Student: The target is a C-type lectin domain-containing protein from Percomorphaceae, possibly just one domain of it: MKTLTVTALLCAIMALTGAAERHLVKRSLLEMTWGKAEKNCLSLGGHLASVHSVLEYHDIQKAIISSSFHHPTTWIGGSDAQEEKQWFWSDGTRFDYTNWANGEPNSLAGHQHCIQMNFGDAKAWDDGNCLNKRPSICAQ

The starting binder is this nanobody: QVQLQESGGGLVQAGGSLRLSCAASGSLSGADRVGWYRQAPGKQREFVAISEFGEIIYAGSVKGRFTISRDNAKNTVYLQMNSLEPEDTAVYYCNVGEGFDDYWGQGTQVTVSA

Co-folded model of the target and the binder:
Amino acid sequence: MKTLTVTALLCAIMALTGAAERHLVKRSLLEMTWGKAEKNCLSLGGHLASVHSVLEYHDIQKAIISSSFHHPTTWIGGSDAQEEKQWFWSDGTRFDYTNWANGEPNSLAGHQHCIQMNFGDAKAWDDGNCLNKRPSICAQ
Amino acid sequence: QVQLQESGGGLVQAGGSLRLSCAASGSLSGADRVGWYRQAPGKQREFVAISEFGEIIYAGSVKGRFTISRDNAKNTVYLQMNSLEPEDTAVYYCNVGEGFDDYWGQGTQVTVSA
């Protein structure tokens, strides 16, 4: 009786957690380098946001909207710092969607290894210098 | 779940001062961000003053005139608004963040007459 009750509760907790799992995002207006932004997201229990569809990108852009500010260039979790042109997300999810601005990524001066969103008129992606300070968006 | 209640709004003449208060229903010790936003009639909500991980950011239009602070013993966030202008007329909203949890108050009206 006791063992079955505990097992059933654990299964119910796991099922509710899995079924109720939500994609949460948080914008930080504090400007940081990409690496510090990722560490900040880790401290909150998440990562810099990954993007896997146009709908997901749209939702992330909505989370950035907070006032009459223009849409600032913002760090997300993509990087090719380990090997040029080999992009991956810091959260370890598959890099299976892109939204590069026209002519990007161009890796200017060989030092642009991090993805920033809201670039250019199309508000798409650009590869930027990871040491630049930008606002960021975390996801869990 | 944290609930937020703003107070201290009202009608004030240009050049005057107001202090807004935002009382939280629970401890703010876990909050990594506290802030004030405002929304004028016919405009989008915009940030006014934000404290995030101990760093304070002001909107350019209020820098030097407004001051955000908090009293952890009272679980209250403040916005001291000095040298008020008619353009500061808006509903002011308190915002508190604790990790990925985001809390908003109902707003308090500030009206600055010429």
């Amino acid at each position: 009786m006791k063992t079955l009750t505990v097992t059933a509760l654990l299964c119910a907790i796991m099922a509710l957690t899995g079924a109720a799992e939500r994609h949460l995002v948080k914008r930080s207006l504090l400007e940081m380098t990409w690496g510090k932004a990722e560490k900040n997201c880790l401290s909150l229990g998440g990562h810099l946001a990954s993007v896997h569809s146009v709908l997901e990108y749209h939702d992330i852009q909505k989370a950035i909207i907070s006032s009459s500010f223009h849409h600032p260039t913002t760090w997300i979790g993509g990087s090719d710092a380990q090997e040029e042109k080999q992009w991956f997300w810091s959260d370890g999810t598959r890099f299976d969607y892109t939204n590069w601005a026209n002519g990007e990524p161009n890796s200017l001066a060989g030092h642009q290894h991090c993805i920033q969103m809201n670039f250019g008129d199309a508000k798409a992606w650009d590869d930027g210098n990871c040491l630049n300070k930008r606002p960021s968006i975390c996801a869990q | 779940q944290v609930q937020l209640q703003e107070s201290g709004g009202g009608l004030v003449q240009a050049g005057g001062s107001l202090r807004l208060s935002c009382a939280a229903s629970g401890s703010l010790s876990g909050a990594d961000r506290v802030g004030w936003y405002r929304q004028a009639p016919g405009k989008q909500r915009e940030f006014v003053a934000i404290s995030e991980f101990g760093e304070i950011i002001y909107a350019g239009s209020v820098k030097g005139r407004f001051t955000i602070s908090r009293d952890n013993a009272k679980n209250t966030v403040y916005l001291q608004m000095n040298s008020l202008e008619p353009e500061d007329t808006a509903v002011y909203y308190c915002n508190v963040g604790e990790g990925f949890d985001d809390y908003w108050g109902q707003g308090t009206q500030v009206t600055v007459s010429a």

How does it sit on the target?

Tutor: The structures and binding effects here all come from computation, with no measurement behind them. Numbering runs sequentially along each chain, without an antibody scheme.

In the binder's CDR3, F100 nestles among target L24, V25, K26, L44, G46, C138, A139 and Q140. In CDR1, D32 forms a salt bridge with target K26, while R33 lies against that same lysine. In CDR2, E52 hydrogen-bonds to target S28 and the backbone of L29 and L30. Binder F47, E55 and I57 gather around those two leucines, and F53 rests on target N40 and L44.

Student: What does F100→M do?

Tutor: It is predicted to diminish binding. The phenylalanine fills a broad pocket, whereas the methionine design has no reliable placement on the target. A flexible chain probably fills that space less well than a flat ring. The starting design remains the parent sequence.

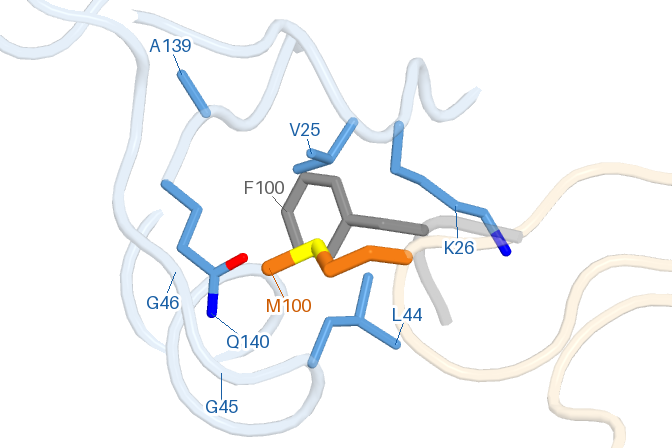
F100→M is shown with the old side chain gray, the new one orange, and target residues including V25, K26 and L44 blue. Here and below, any dashes link polar atoms that lie close in one sampled model; some don't hold up in repeat predictions, and the text doesn't count them.

Student: And G30→N + G99→R?

Tutor: Predicted affinity increases, and this becomes the parent sequence. In CDR3, G99 only grazes target K26 and L44, while R99 makes a backbone hydrogen bond to K26 and leans on L44, as binder D32 now does too. Position 30 in CDR1 has no stable contact either way. The contacts point toward 99, but neither substitution is isolated.

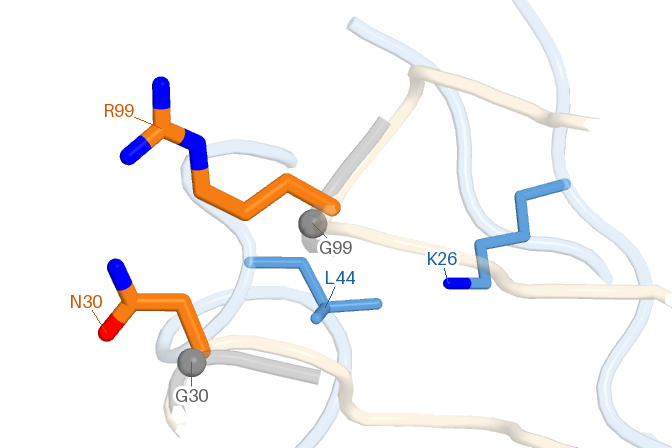
G30→N + G99→R is shown near target K26 and L44, with the old binder laid onto the new pose.

Student: What about R33→Q?

Tutor: It is predicted to boost binding and is carried forward. Both residues hydrogen-bond to the backbone of target R27, but glutamine lies against target K26 without bringing a positive charge. Relief of that repulsion is the likely benefit, even though binder F53 loses packing against target L30 and N40.

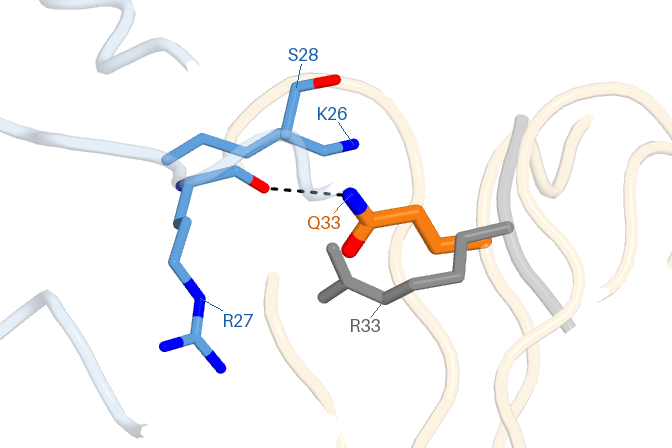
R33→Q is shown beside target K26, R27 and S28.

Student: How does D32→G + I57→V fare?

Tutor: Predicted affinity decreases sharply, so the parent sequence stays. Glycine gives up the salt bridge to target K26 and the contact with L44. The shorter valine still reaches target L30 but misses L29. Binder Q33 and D102 make new bonds to K26, though Q33 loses its bond to target R27. Either substitution could be costly.

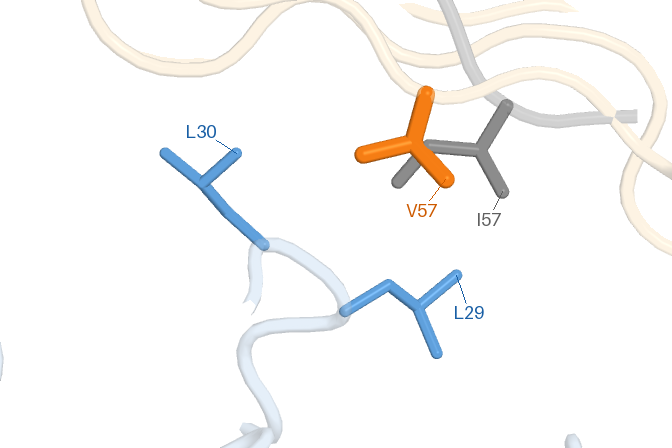
I57→V is shown against target L29 and L30.

Student: And D32→N alone?

Tutor: That is predicted to diminish binding and is dropped. Asparagine has a similar shape and still touches target L44, but it cannot form the salt bridge with K26. Binder R99 also loses its backbone bond to that lysine. Binder Q33 and D102 again engage K26, apparently without making up the difference.

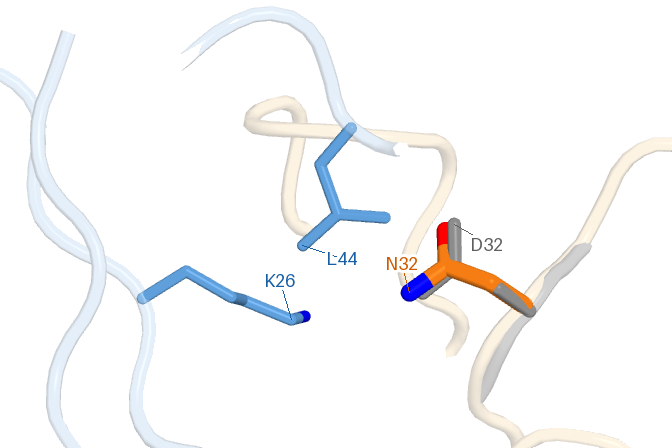
D32→N is shown near target K26 and L44.

Student: What happens with I50→M in CDR2?

Tutor: Predicted affinity increases, giving a new parent sequence. Both side chains rest on target L29. Elsewhere, framework Y37 gains a hydrogen bond to target R27, and binder D32 loses contact with target L44. Unbranched methionine may let the surfaces settle differently, though its own contacts do not explain the gain.

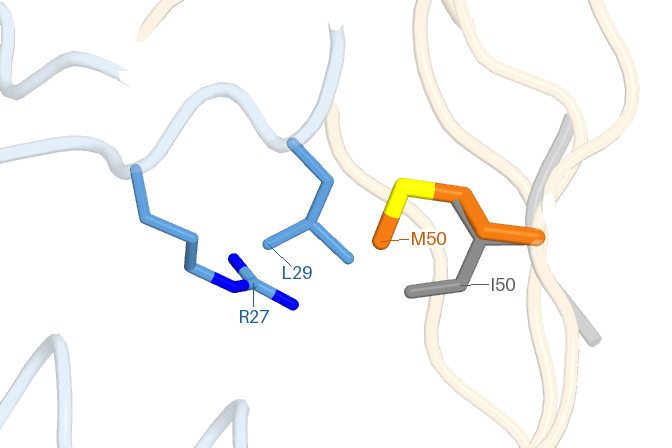
I50→M is shown with target R27 and L29.

Student: What about E52→I + F100→P?

Tutor: This design is predicted to diminish binding greatly and is discarded. It has no dependable bound position. Isoleucine cannot make glutamate's hydrogen bonds to target S28, L29 and L30, and proline removes the aromatic ring from the pocket while constraining the loop. Both plausibly hurt.

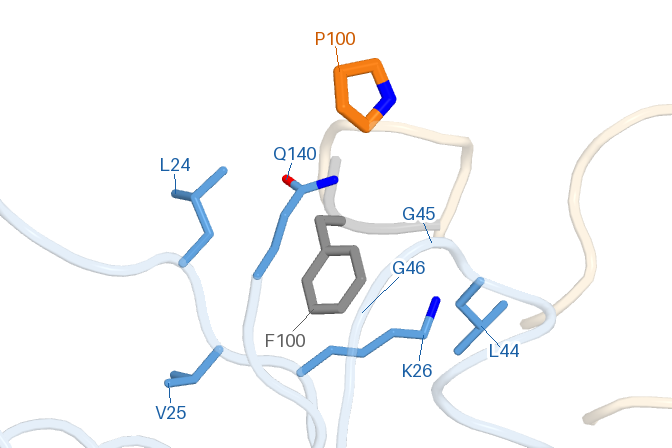
F100→P is shown near target L24, K26 and L44, with the variant laid onto the earlier design's pose.

Student: And N95→W + G97→W in CDR3?

Tutor: A large decrease in predicted affinity follows, and the parent sequence stands. N95 hydrogen-bonds to target R27, and G97 just brushes target K26. With two tryptophans, no trustworthy arrangement emerges, perhaps because there is too little room for such bulk.

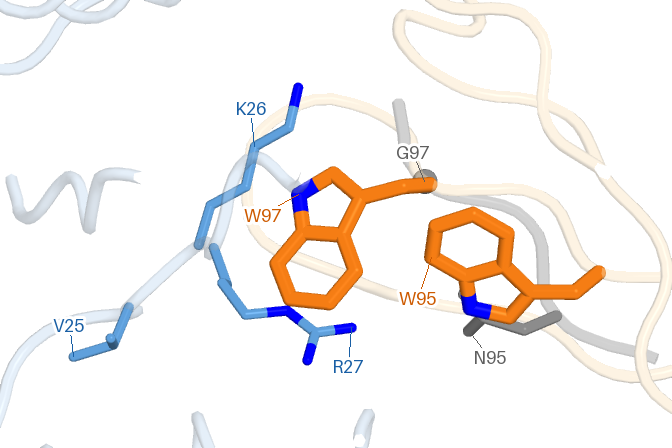
N95→W + G97→W is shown beside target V25, K26 and R27.

Student: How about D32→N + Q33→L?

Tutor: Predicted affinity decreases steeply, so neither is kept. The binder cannot be placed with confidence. The pair removes the charge that meets target K26 and the polar side chain at 33, the position bonding to target R27's backbone. D32→N alone costs less in an earlier parent sequence, which suggests that leucine adds to the damage.

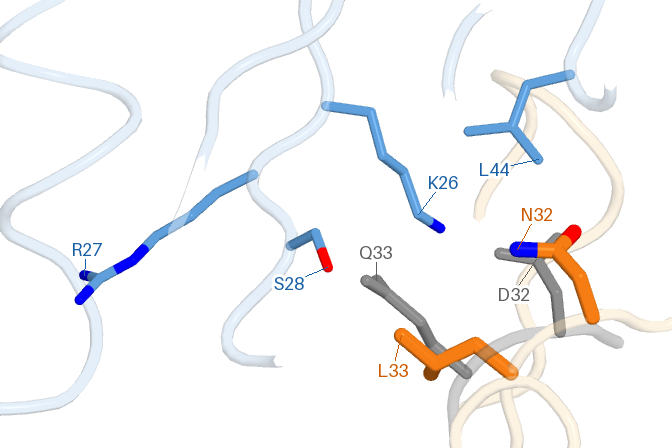
D32→N + Q33→L is shown with target K26, R27, S28 and L44.

Student: What does D32→W do?

Tutor: Predicted binding is about unchanged, and D32 stays. Tryptophan trades the salt bridge for packing across target K26, S28 and L44. Other contacts shift too: binder Q33 gains a hydrogen bond to K26, while R99 lets go of K26 and L44. A broad ring may compensate for the missing charge where asparagine does not.

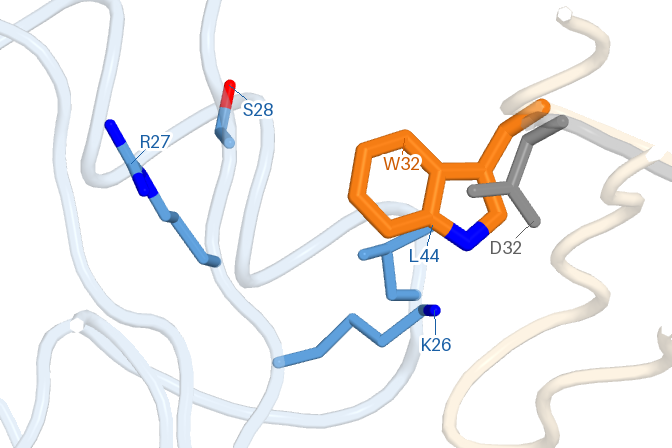
D32→W is shown among target K26, R27, S28 and L44.

Student: And R99→L?

Tutor: Predicted affinity holds roughly level, leaving the parent sequence as it is. Leucine keeps the backbone bond to target K26 and the packing on L44, but loses the hydrogen bond to L44's backbone. Framework E46 and F47 gain contacts with target S67 and S66, respectively. Arginine's charge seems dispensable here.

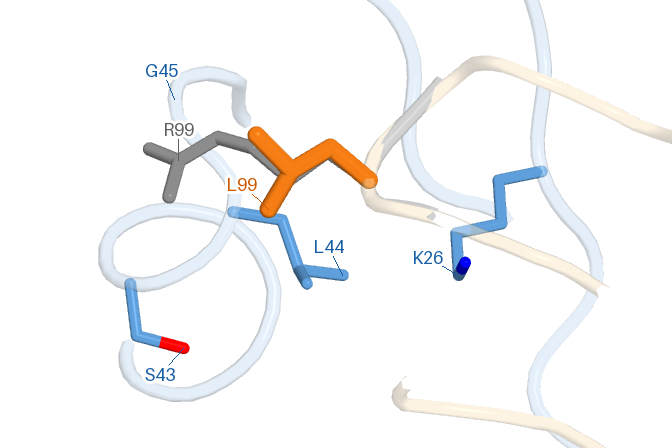
R99→L is shown beside target K26, S43, L44 and G45.

Student: What about R99→Y + F100→I?

Tutor: Together they are predicted to diminish binding severely, and both are dropped. In the parent sequence these neighbours grip target K26, L44 and the surrounding pocket, but this design finds no convincing fit. Branched isoleucine may be a poor replacement for the ring, although tyrosine's share cannot be separated.

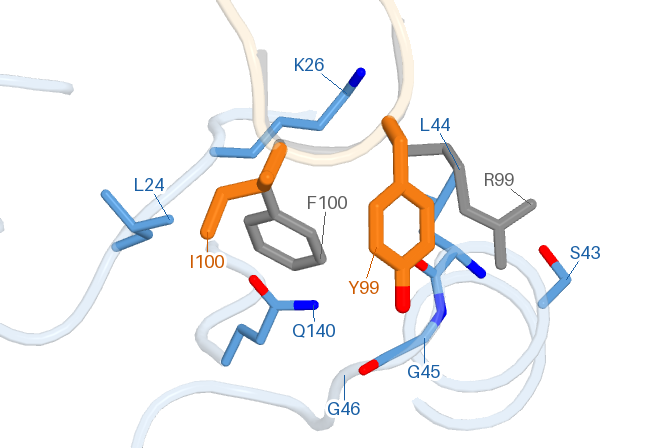
R99→Y + F100→I is shown near target L24, K26 and L44, with the variant laid onto the earlier design's pose.

Student: And E98→I + F100→W?

Tutor: There is little change in predicted affinity, and the pair is not adopted. Position 98 only skims target K26 with either residue. Tryptophan touches the same pocket residues as phenylalanine and adds a hydrogen bond to target L44's backbone. That fits a pocket that prefers aromatic rings and tolerates a larger one.

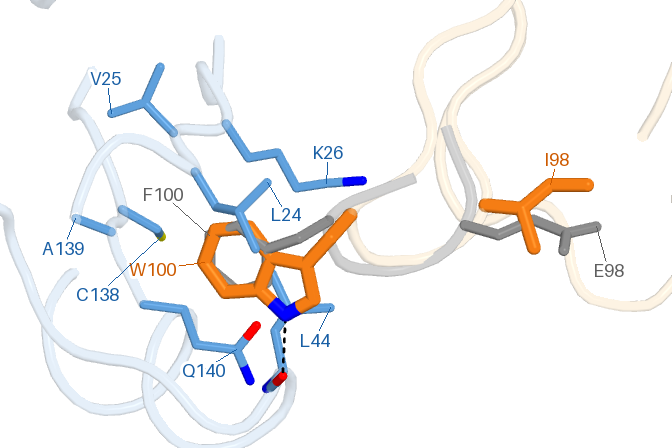
E98→I + F100→W is shown with target residues including L24, K26, L44 and C138.

Student: How does D32→I + E52→W fare?

Tutor: Predicted affinity decreases greatly, so the parent sequence is retained. No bound arrangement is credible. The design removes both the charge facing target K26 and the carboxylate at target S28, L29 and L30. Tryptophan cannot accept hydrogen bonds as glutamate does, which may matter, but position 52 is not changed alone.

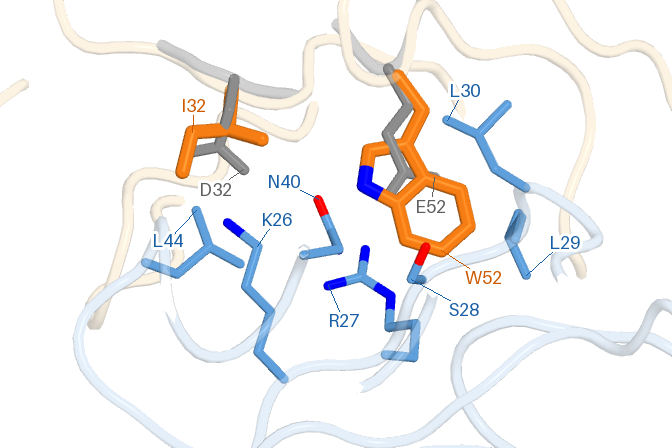
D32→I + E52→W is shown near target K26, S28, L29 and L30, with the variant laid onto the earlier design's pose.

Student: What happens with R99→G + D102→E?

Tutor: This is predicted to boost binding and becomes the parent sequence. In CDR3, D102 hardly reaches target R27, whereas glutamate, one carbon longer, forms a salt bridge with it. The restored G99 loses the contacts with target L44 but keeps the backbone bond to K26, which needs no side chain. Binder F47 also gains a backbone-to-backbone bond with target S66. The salt bridge is a plausible cause, though the substitutions come together.

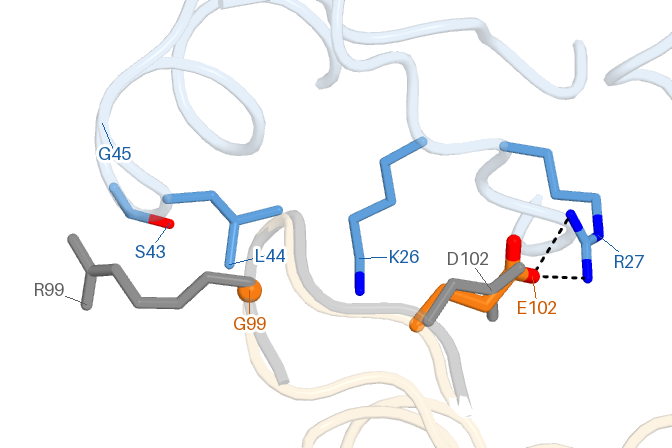
R99→G + D102→E is shown with target residues including K26, R27 and L44.

Student: And F53→Y?

Tutor: Predicted binding stays much the same, so F53 remains. Phenylalanine only lightly touches target N40 and L44, while tyrosine hydrogen-bonds to N40 and rests on target L30. The added contacts bring no evident advantage.

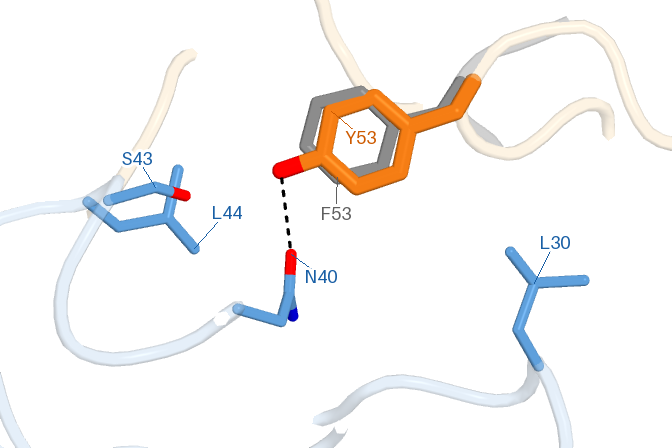
F53→Y is shown near target L30, N40, S43 and L44.

Student: What about V34→L in CDR1?

Tutor: It leaves predicted affinity essentially unchanged and is not kept. Neither residue makes a lasting contact with the target, although binder F47 picks up one with target S67.

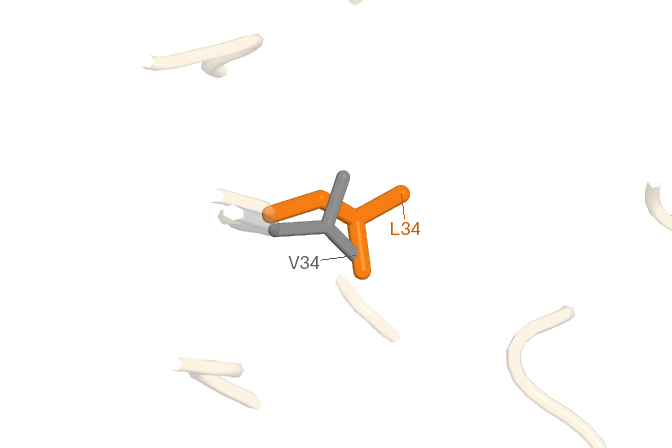
V34→L is shown with no target residue close enough to draw.

Student: And F53→N + E102→N?

Tutor: Predicted affinity decreases, and the design is set aside. N53 hydrogen-bonds to target N40, but N102 loses the salt bridge with target R27. Framework Y37, E46 and F47 also lose interactions with target I65, S68 and S66, respectively. Those losses probably outweigh the new bond, though either substitution could contribute.

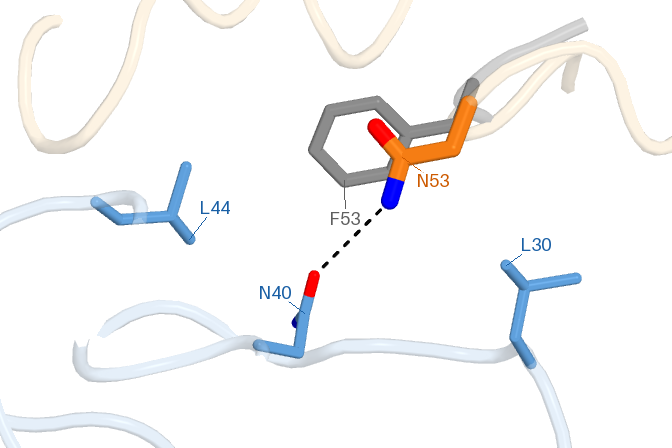
F53→N is shown beside target L30, N40 and L44.

Student: Which design is best overall?

Tutor: The one carrying G30→N + R33→Q + I50→M + D102→E relative to the start. Its predicted binding is far better, and its modelled interface is confident. Its sequence is: QVQLQESGGGLVQAGGSLRLSCAASGSLSNADQVGWYRQAPGKQREFVAMSEFGEIIYAGSVKGRFTISRDNAKNTVYLQMNSLEPEDTAVYYCNVGEGFDEYWGQGTQVTVSA

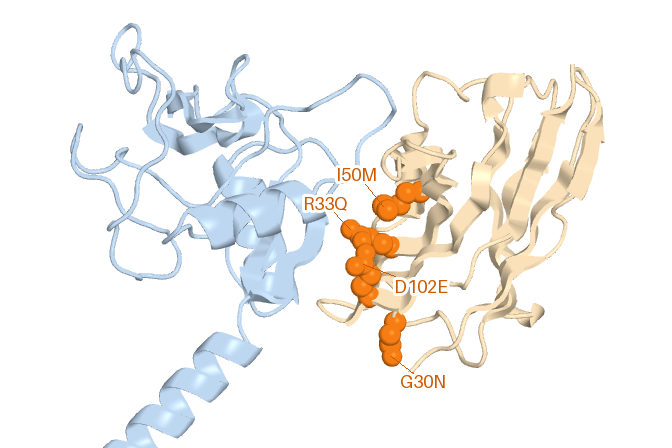
The whole final complex is shown with the target pale blue, the binder pale orange, and side chains that differ from the start as orange spheres.

Student: So what does this target want from a binder?

Tutor: The predictions favor an aromatic ring, phenylalanine or tryptophan, at binder position 100, in the pocket around target L24, K26 and L44. Facing the positive target residues K26 and R27, they favor acidic or neutral polar partners: D32, Q33, Y37, N95 and the long-reaching E102. Tryptophan is tolerated at 32, and position 99 can bond through its backbone alone.

At target S28, L29 and L30, the favored design combines hydrogen bonds from E52 with hydrophobic cover from F47, M50 and I57. Its framework also meets target I65 through S68, using Y37, E46, F47 and W104.

The predictions argue against a positive charge at 33, a small neutral residue at 32 and a nonaromatic one at 100. Less certainly, because the evidence comes from paired substitutions, they also discourage hydrophobic replacements for E52 and Q33, bulk at 95 and 97, and losing the charge at 102.